# Fitting a nanobody to the helices of FliG

A protein surface that mixes greasy side chains with charged ones poses an awkward problem: a binder has to cover the hydrocarbon without stranding the polar groups beside it. The C-terminal domain of bacterial FliG, a flagellar motor protein, offers such a site, with leucines and methionines lying among lysines and arginine. The binder here was a 117-residue nanobody.

Target sequence: NTAIQEILKRADKKALTLALKGADDELKEKFFSNMSKRGVEAMKEEMEFMGPVKLKDVEKAQHEIVEIVRELDSE

Starting nanobody: QVQLQESGGGLVQAGGSLRLSCAASGSTSSILEMGWYRQAPGKQRELVAVIVPPWTSYADSVKGRFTISRDNAKNTVYLQMDSLRPEDTAVYYCNAGVPGSSGPEYWGQGTQVTVSS

Computed backbone of the complex, before any changes:
Amino acid sequence: NTAIQEILKRADKKALTLALKGADDELKEKFFSNMSKRGVEAMKEEMEFMGPVKLKDVEKAQHEIVEIVRELDSE
Amino acid sequence: QVQLQESGGGLVQAGGSLRLSCAASGSTSSILEMGWYRQAPGKQRELVAVIVPPWTSYADSVKGRFTISRDNAKNTVYLQMDSLRPEDTAVYYCNAGVPGSSGPEYWGQGTQVTVSS
Repeated sequence: NTAIQEILKRADKKALTLALKGADDELKEKFFSNMSKRGVEAMKEEMEFMGPVKLKDVEKAQHEIVEIVRELDSE
Repeated sequence: QVQLQESGGGLVQAGGSLRLSCAASGSTSSILEMGWYRQAPGKQRELVAVIVPPWTSYADSVKGRFTISRDNAKNTVYLQMDSLRPEDTAVYYCNAGVPGSSGPEYWGQGTQVTVSS
């Protein structure tokens, strides 16, 4: 929906990729439904490039995404 | 509807650079992804680069030489083409897609890029 589309436009590439790598299936599906097949493949390429990641980095990235959501709510 | 207008094509010597622009107008709020394809004579149209914020993807043949970028305020996407080669000669098409689409829904008319040796 509109909020997810704004997150896609505002988020840092590395942060969003990390956040989605650690996200549950329900949340991933919400993002995927707002993306084309080309977009999902581009994201998967970035995930593979990252390789294994640390949980604390995923959690930090998810916090960054939540902050974008808070900014959208205040606008 | 969305209309796409390319500019910046032309003739350039090998090793040179060009910057293509593609401005989107109309009902642009639904546009999420934008990109570039090219078609050389006698060949199928091929993907060159695409931006689906915040991610980008490039064809292997252009990685390291071409850079796609987007100005969301102007609804304009750019393709910076450096270290051009004669095999980059083609008509370059801008395209755009909406969320959840199976592929590009909108296409520009194309701009000719010719790279001479």

All structures and outcomes below are model predictions, untested by experiment. Numbering runs sequentially along each chain, without an antibody scheme. Every swap was in the nanobody, and each variant was built on the running best and compared with it.

## V52Q/W55Y/T56F/P99H

Three CDR2 swaps and one in CDR3 were predicted to be tolerated, leaving the starting design as the running best. Tyr55 kept tryptophan's hydrogen bond to target Thr17 but covered less surface, giving up Leu8, Leu16 and Leu20. Gln52 added hydrogen bonds to target Asn34 and Ser36, His99 bonded to the target's Ser33 backbone, and Phe56 only grazed the target. Polar gains may have offset lost packing.

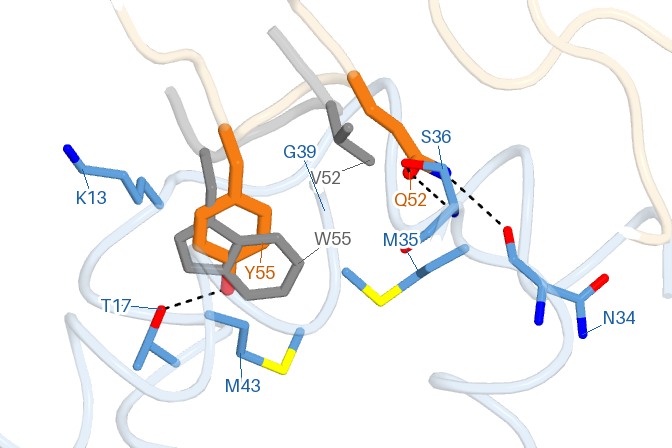
W55Y and V52Q near target Thr17, Asn34 and Ser36, with old side chains gray, new ones orange and target residues blue. Here and below, any dashes link polar atoms that lie close in one sampled model; some don't hold up in repeat predictions, and the text doesn't count them.

## S101D

Predicted affinity increased with this CDR3 swap. Serine had only brushed target Ser36 and Lys37, whereas aspartate lay against Lys37 and hydrogen-bonded to its backbone. A carboxylate is a good acceptor for a backbone NH, which may explain the gain. Asp101 was carried forward.

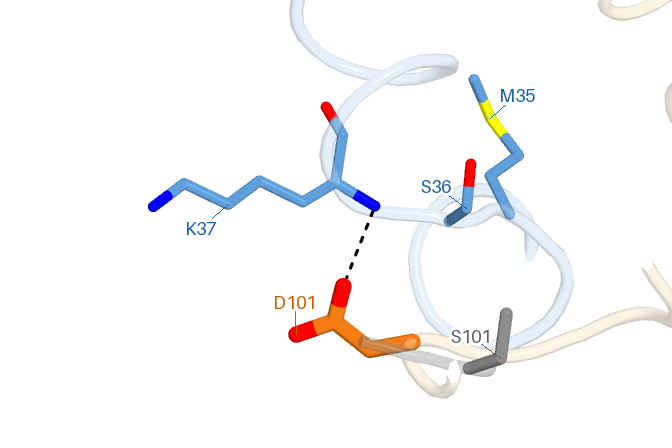
S101D beside target Met35, Ser36 and Lys37.

## S29W/M34E/P54W/G97W

Together, these swaps were predicted to be severely damaging. The model could not place the variant reliably. Pro54 in CDR2 had nestled against target Leu8, Asp12, Lys13 and Leu16, so tryptophan may have crowded that spot, but any of the four swaps could have contributed.

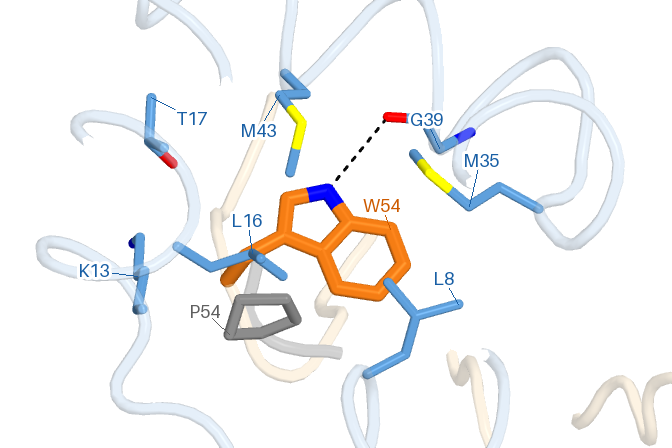
P54W near target Leu8, Lys13 and Leu16.

## W55F

The modelled interaction got weaker with phenylalanine at this CDR2 position, and no dependable binding geometry emerged. Trp55 had spanned a broad patch including target Leu16, Met35 and Met43, and hydrogen-bonded to Thr17. Phenylalanine is smaller and has no ring donor, which apparently mattered in this background.

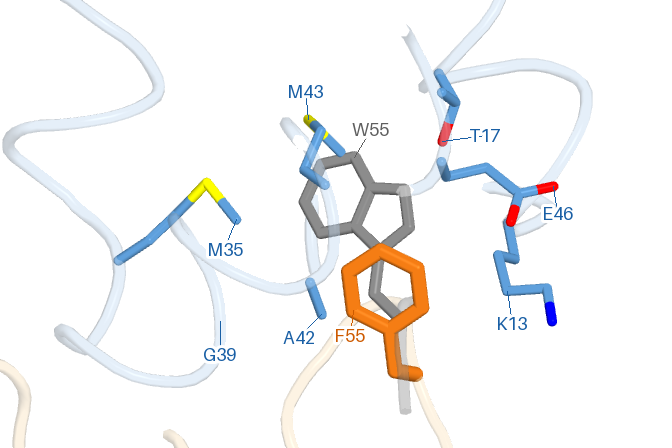
W55F near target Thr17, Met35 and Met43.

## E33D

Shortening this CDR1 acid was inferior by the score. Aspartate retained the salt bridge to target Arg38 and a hydrogen bond to Ser36, but lost glutamate's bond to the Ser36 backbone and its packing along Arg38. CDR2 contacts shifted too, with Val52 leaving target Gly39. The shorter reach may have fitted poorly with these neighbors.

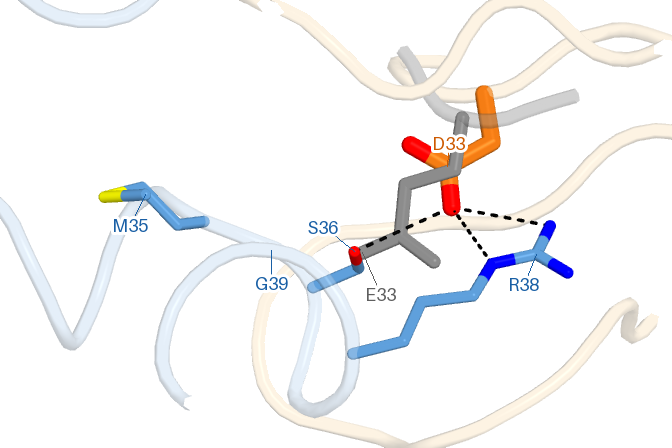
E33D beside target Ser36 and Arg38.

## L32F/E33Y/G97F/D101N

Predicted affinity decreased sharply when these swaps in CDR1 and CDR3 were combined. The binding mode became uncertain. Gone were the acids that had engaged target Arg38 and Lys37, while three aromatic rings needed room, so lost charge and added bulk are both plausible causes.

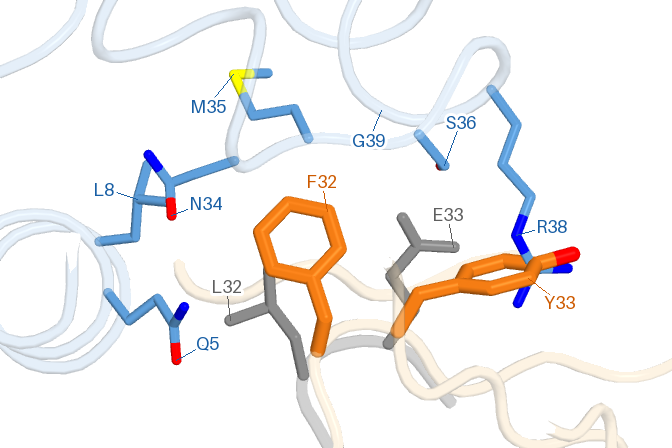
L32F and E33Y, laid onto the earlier design's pose, near target Leu8, Ser36 and Arg38.

## S29Y/P53I/G97Y/D101E

This variant, touching all three CDRs, was inferior by the score. It did make new contacts: Tyr97 settled against target Met35 and Ser36, while Ile53 and the Tyr29 backbone engaged target Lys9. However, Glu101 lost aspartate's hold on target Lys37, and CDR2 gave up some packing with Leu16 and Leu20. The additions seem not to have covered the losses.

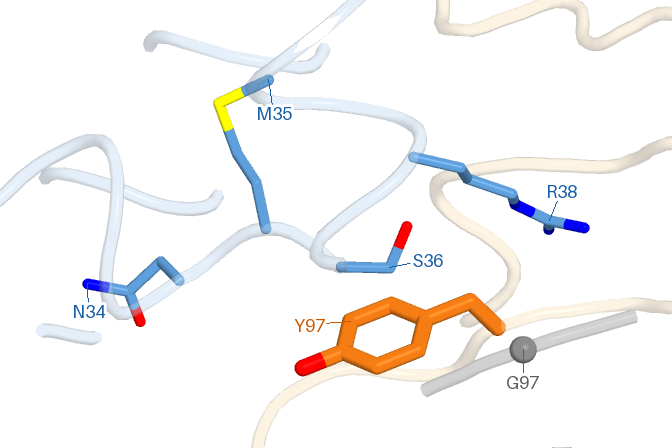
G97Y near target Met35, Ser36 and Arg38.

## S29G/P54R/W55R/N95T

The modelled interaction became far weaker with these four swaps, and no trustworthy pose was found. Two arginines replaced the CDR2 residues covering a greasy patch flanked by target lysines, probably a poor home for positive charge. The variant also replaced Asn95, which had hydrogen-bonded to target Arg38.

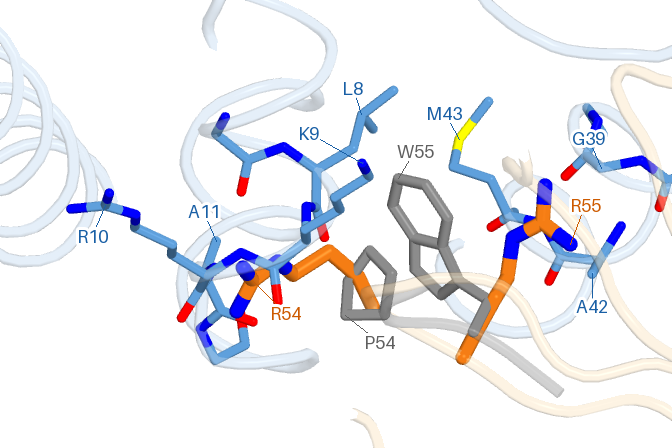
W55R and P54R, laid onto the earlier design's pose, near target Leu8, Lys9 and Met43.

## P99L

Leucine at this CDR3 position was predicted to be damaging. It kept proline's contact with target Gln5 and added Asn34, but two hydrogen bonds to the target backbone disappeared, Glu33 to Ser36 and Asp101 to Lys37. Proline's rigidity may have helped position the loop.

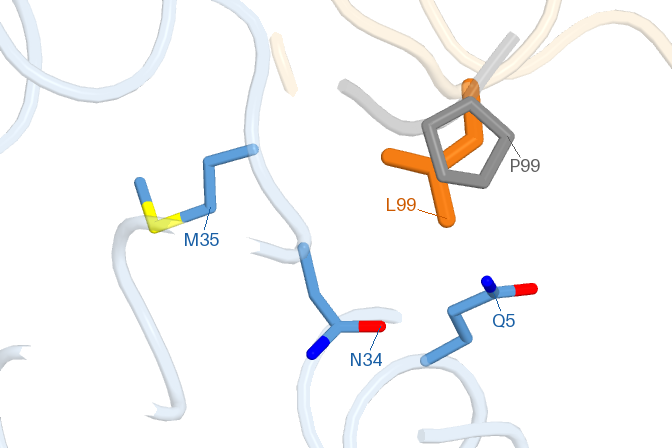
P99L beside target Gln5 and Asn34.

## E33D/V52S/W55F/S57L

Predicted affinity increased with this combination, which became the running best. Where valine had simply rested against target Gly39, Ser52 hydrogen-bonded to that residue's backbone and to Ser36. Asp33 held the salt bridge to target Arg38, and Phe55 covered a compact patch of Lys13, Ala42 and Met43. Leu57 made little contact, and Asp101 lost its bond to target Lys37.

E33D and W55F had each scored worse alone, so their effects depended on context. Smaller side chains at 33, 52 and 55 may have allowed a different fit together, although no single swap can take the credit.

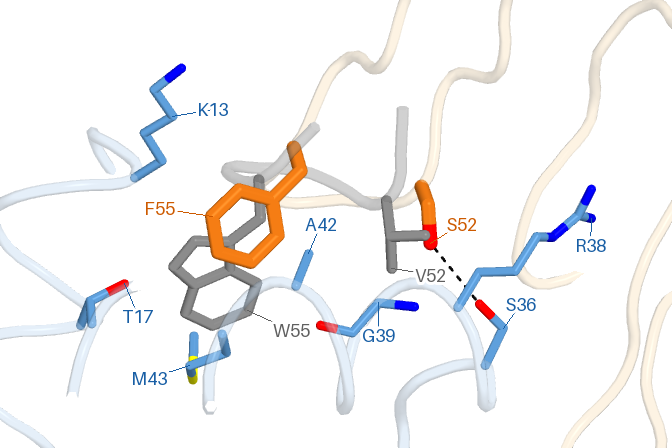
W55F and V52S near target Ser36, Gly39, Ala42 and Met43.

## P53Y

The modelled interaction weakened with tyrosine at this CDR2 position. Proline had touched target Leu8 and Lys9, while tyrosine kept only Lys9. Hydrogen bonds from framework Tyr37 to target Arg38 and from Ser52 to target Ser36 also vanished, suggesting that the swap shifted the binder's seating.

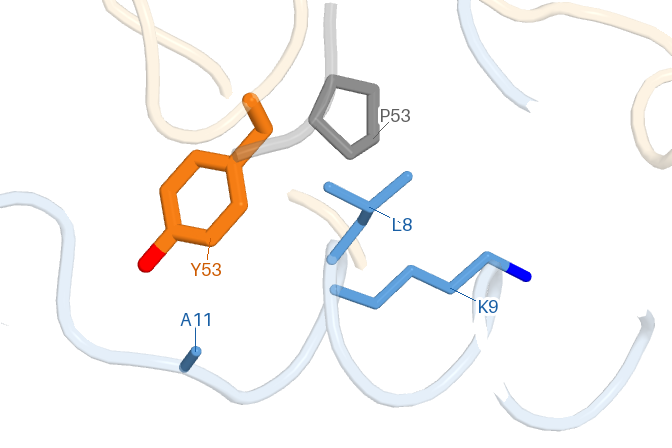
P53Y beside target Leu8 and Lys9.

## S52L

Predicted affinity decreased when this serine became leucine. The new side chain leaned on target Arg38, but without a hydroxyl it lost the bonds to Ser36 and Gly39. This spot appeared to value polar pairing above extra hydrocarbon.

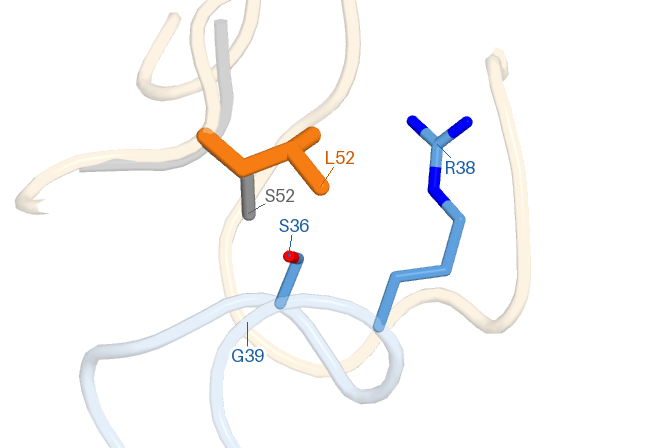
S52L near target Ser36, Arg38 and Gly39.

## S30G

This CDR1 swap was predicted to be advantageous and joined the running best. Neither serine nor glycine touched the target consistently, so the contacts do not explain the result. Glycine's backbone freedom might have eased the loop's conformation.

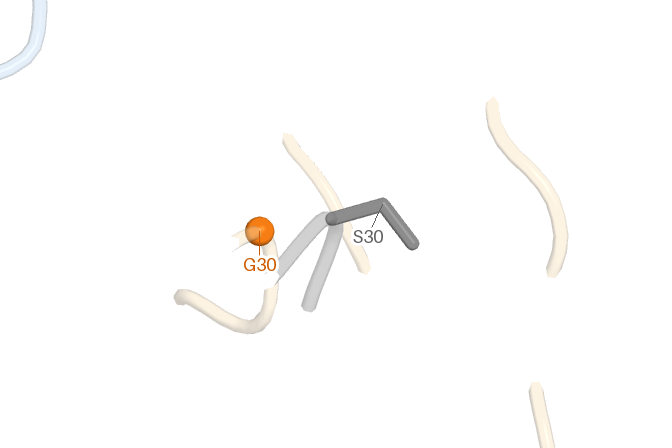
S30G, with no target residue close enough to be drawn.

## L32I

Isoleucine at this CDR1 position left predicted affinity about the same. It preserved leucine's contact with target Met35 and added Ser36, while Ser52 lost its bond to target Gly39. The running best kept Leu32.

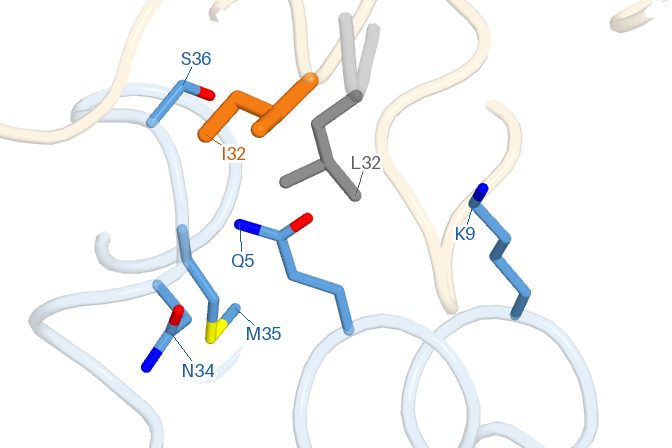
L32I beside target Met35 and Ser36.

## F55W

Restoring tryptophan was inferior by the score. The larger ring kept phenylalanine's partners, reached target Glu46 and hydrogen-bonded to the Gly39 backbone, while Ser52 lost its own bond there. The earlier bond to target Thr17 did not return. The preferred ring size at 55 seemed to depend on the surrounding residues.

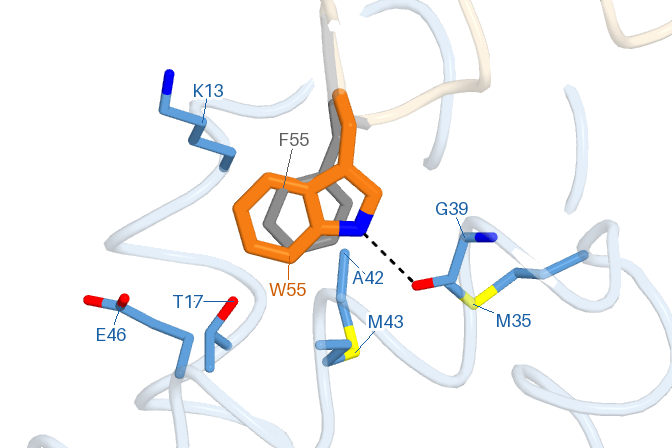
F55W near target Gly39, Ala42, Met43 and Glu46.

## D33M

Methionine here was predicted to be highly damaging, leaving the model without a credible pose. Aspartate had paired with target Arg38 and Ser36, and a neutral thioether cannot form that salt bridge. This single swap pointed to the acid as an anchor.

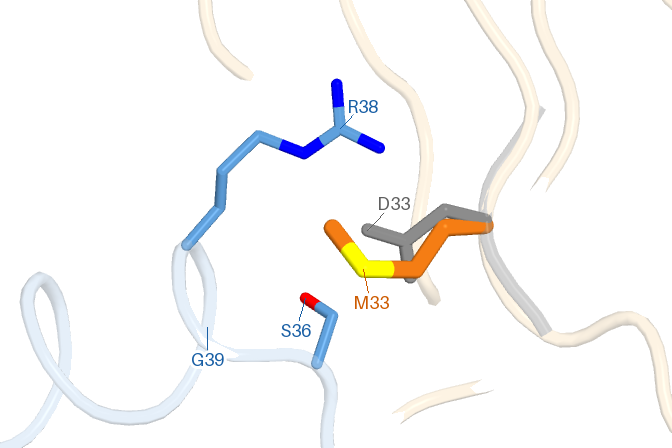
D33M, laid onto the earlier design's pose, near target Ser36 and Arg38.

## D33E

The modelled interaction got weaker on returning to glutamate. Both the salt bridge to target Arg38 and the bond to Ser36 survived, but Ser52 lost its bond to target Gly39. Glutamate had been preferred alongside Val52 and Trp55, so the best length for this acid probably depended on its neighbors.

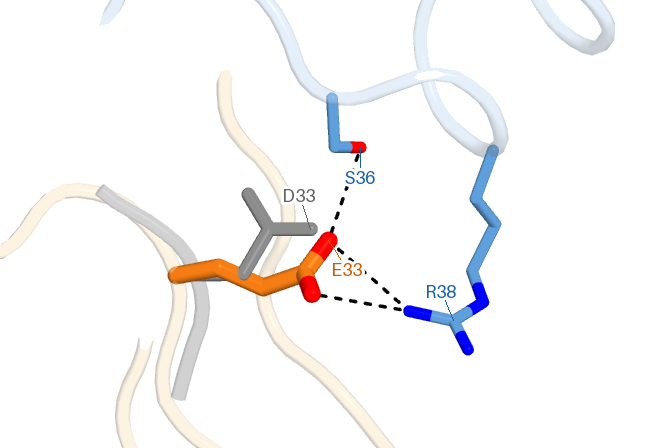
D33E beside target Ser36 and Arg38.

## L32Y/D33L/N95Q/P99M

Predicted affinity fell steeply with these CDR1 and CDR3 swaps, and the complex could not be modelled with confidence. Two partners of target Arg38, Asp33 and Asn95, changed at once, as did the residues touching target Met35 and Asn34. Losing the acid may have been enough, given D33M, but its share was not isolated.

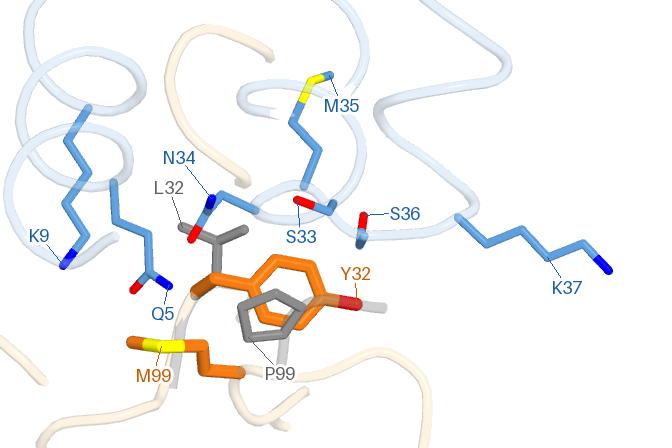
P99M and L32Y, laid onto the earlier design's pose, near target Gln5, Asn34 and Met35.

## P53F

Phenylalanine at 53 was far inferior by the score. It only skimmed target Leu8 and Lys9, where proline had sat closely. Ser52 lost both its hydrogen bonds, and Tyr37 lost its bond to target Arg38. As with tyrosine, an aromatic ring in place of proline seemed to disturb the polar network nearby.

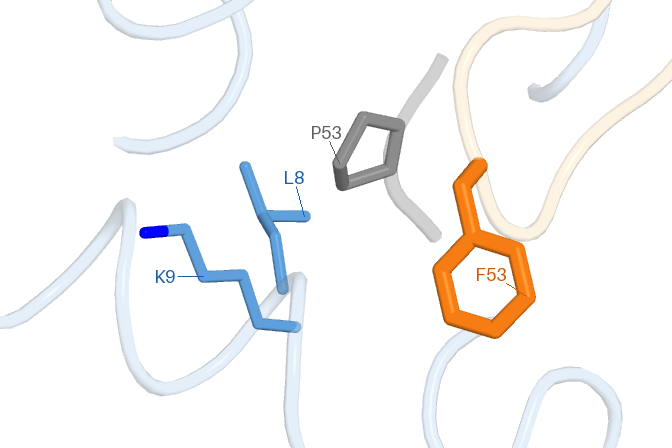
P53F beside target Leu8 and Lys9.

## The resulting design

The overall best carried S30G/E33D/V52S/W55F/S57L/S101D. It was far superior to the start by the score, although its predicted interface was only moderately confident.

Final nanobody: QVQLQESGGGLVQAGGSLRLSCAASGSTSGILDMGWYRQAPGKQRELVAVISPPFTLYADSVKGRFTISRDNAKNTVYLQMDSLRPEDTAVYYCNAGVPGDSGPEYWGQGTQVTVSS

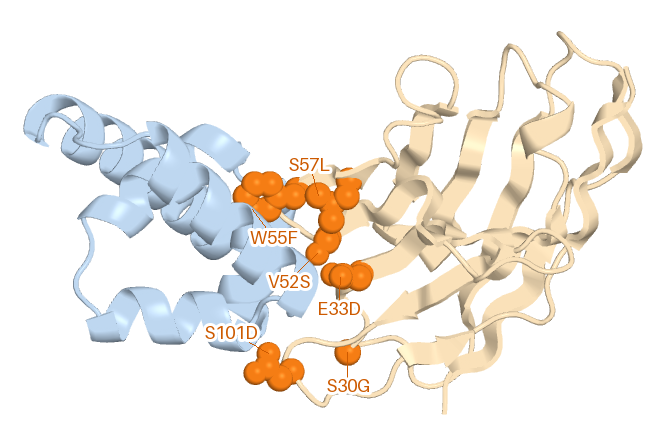
The whole final complex, with the target pale blue, the binder pale orange and side chains that differ from the start as orange spheres.

## What this target wants

The predictions favor a polar anchor around target Ser36, Arg38 and Gly39. On the binder, that means an acid at 33, with Tyr37 and Asn95 also bonding to the arginine, and a small hydrogen-bonding residue at 52. Aspartate was the preferred acid once Ser52 and Phe55 were present.

Beside that anchor, they favor compact hydrophobic cover: prolines at 53 and 54 against the target helix bearing Leu8 and Lys13, an aromatic ring at 55 over target Ala42 and Met43, and leucine or isoleucine at 32 against target Met35. Pro99, Gly30 and Asp101 were also favored when tested, though Gly30 made no steady contact and Asp101's bond did not persist.

The predictions argue against neutralizing position 33, putting leucine at 52 or an aromatic ring at 53, and introducing several bulky residues at once. Extra packing was often a poor trade when it cost existing hydrogen bonds, and positions 33, 52 and 55 are best judged together.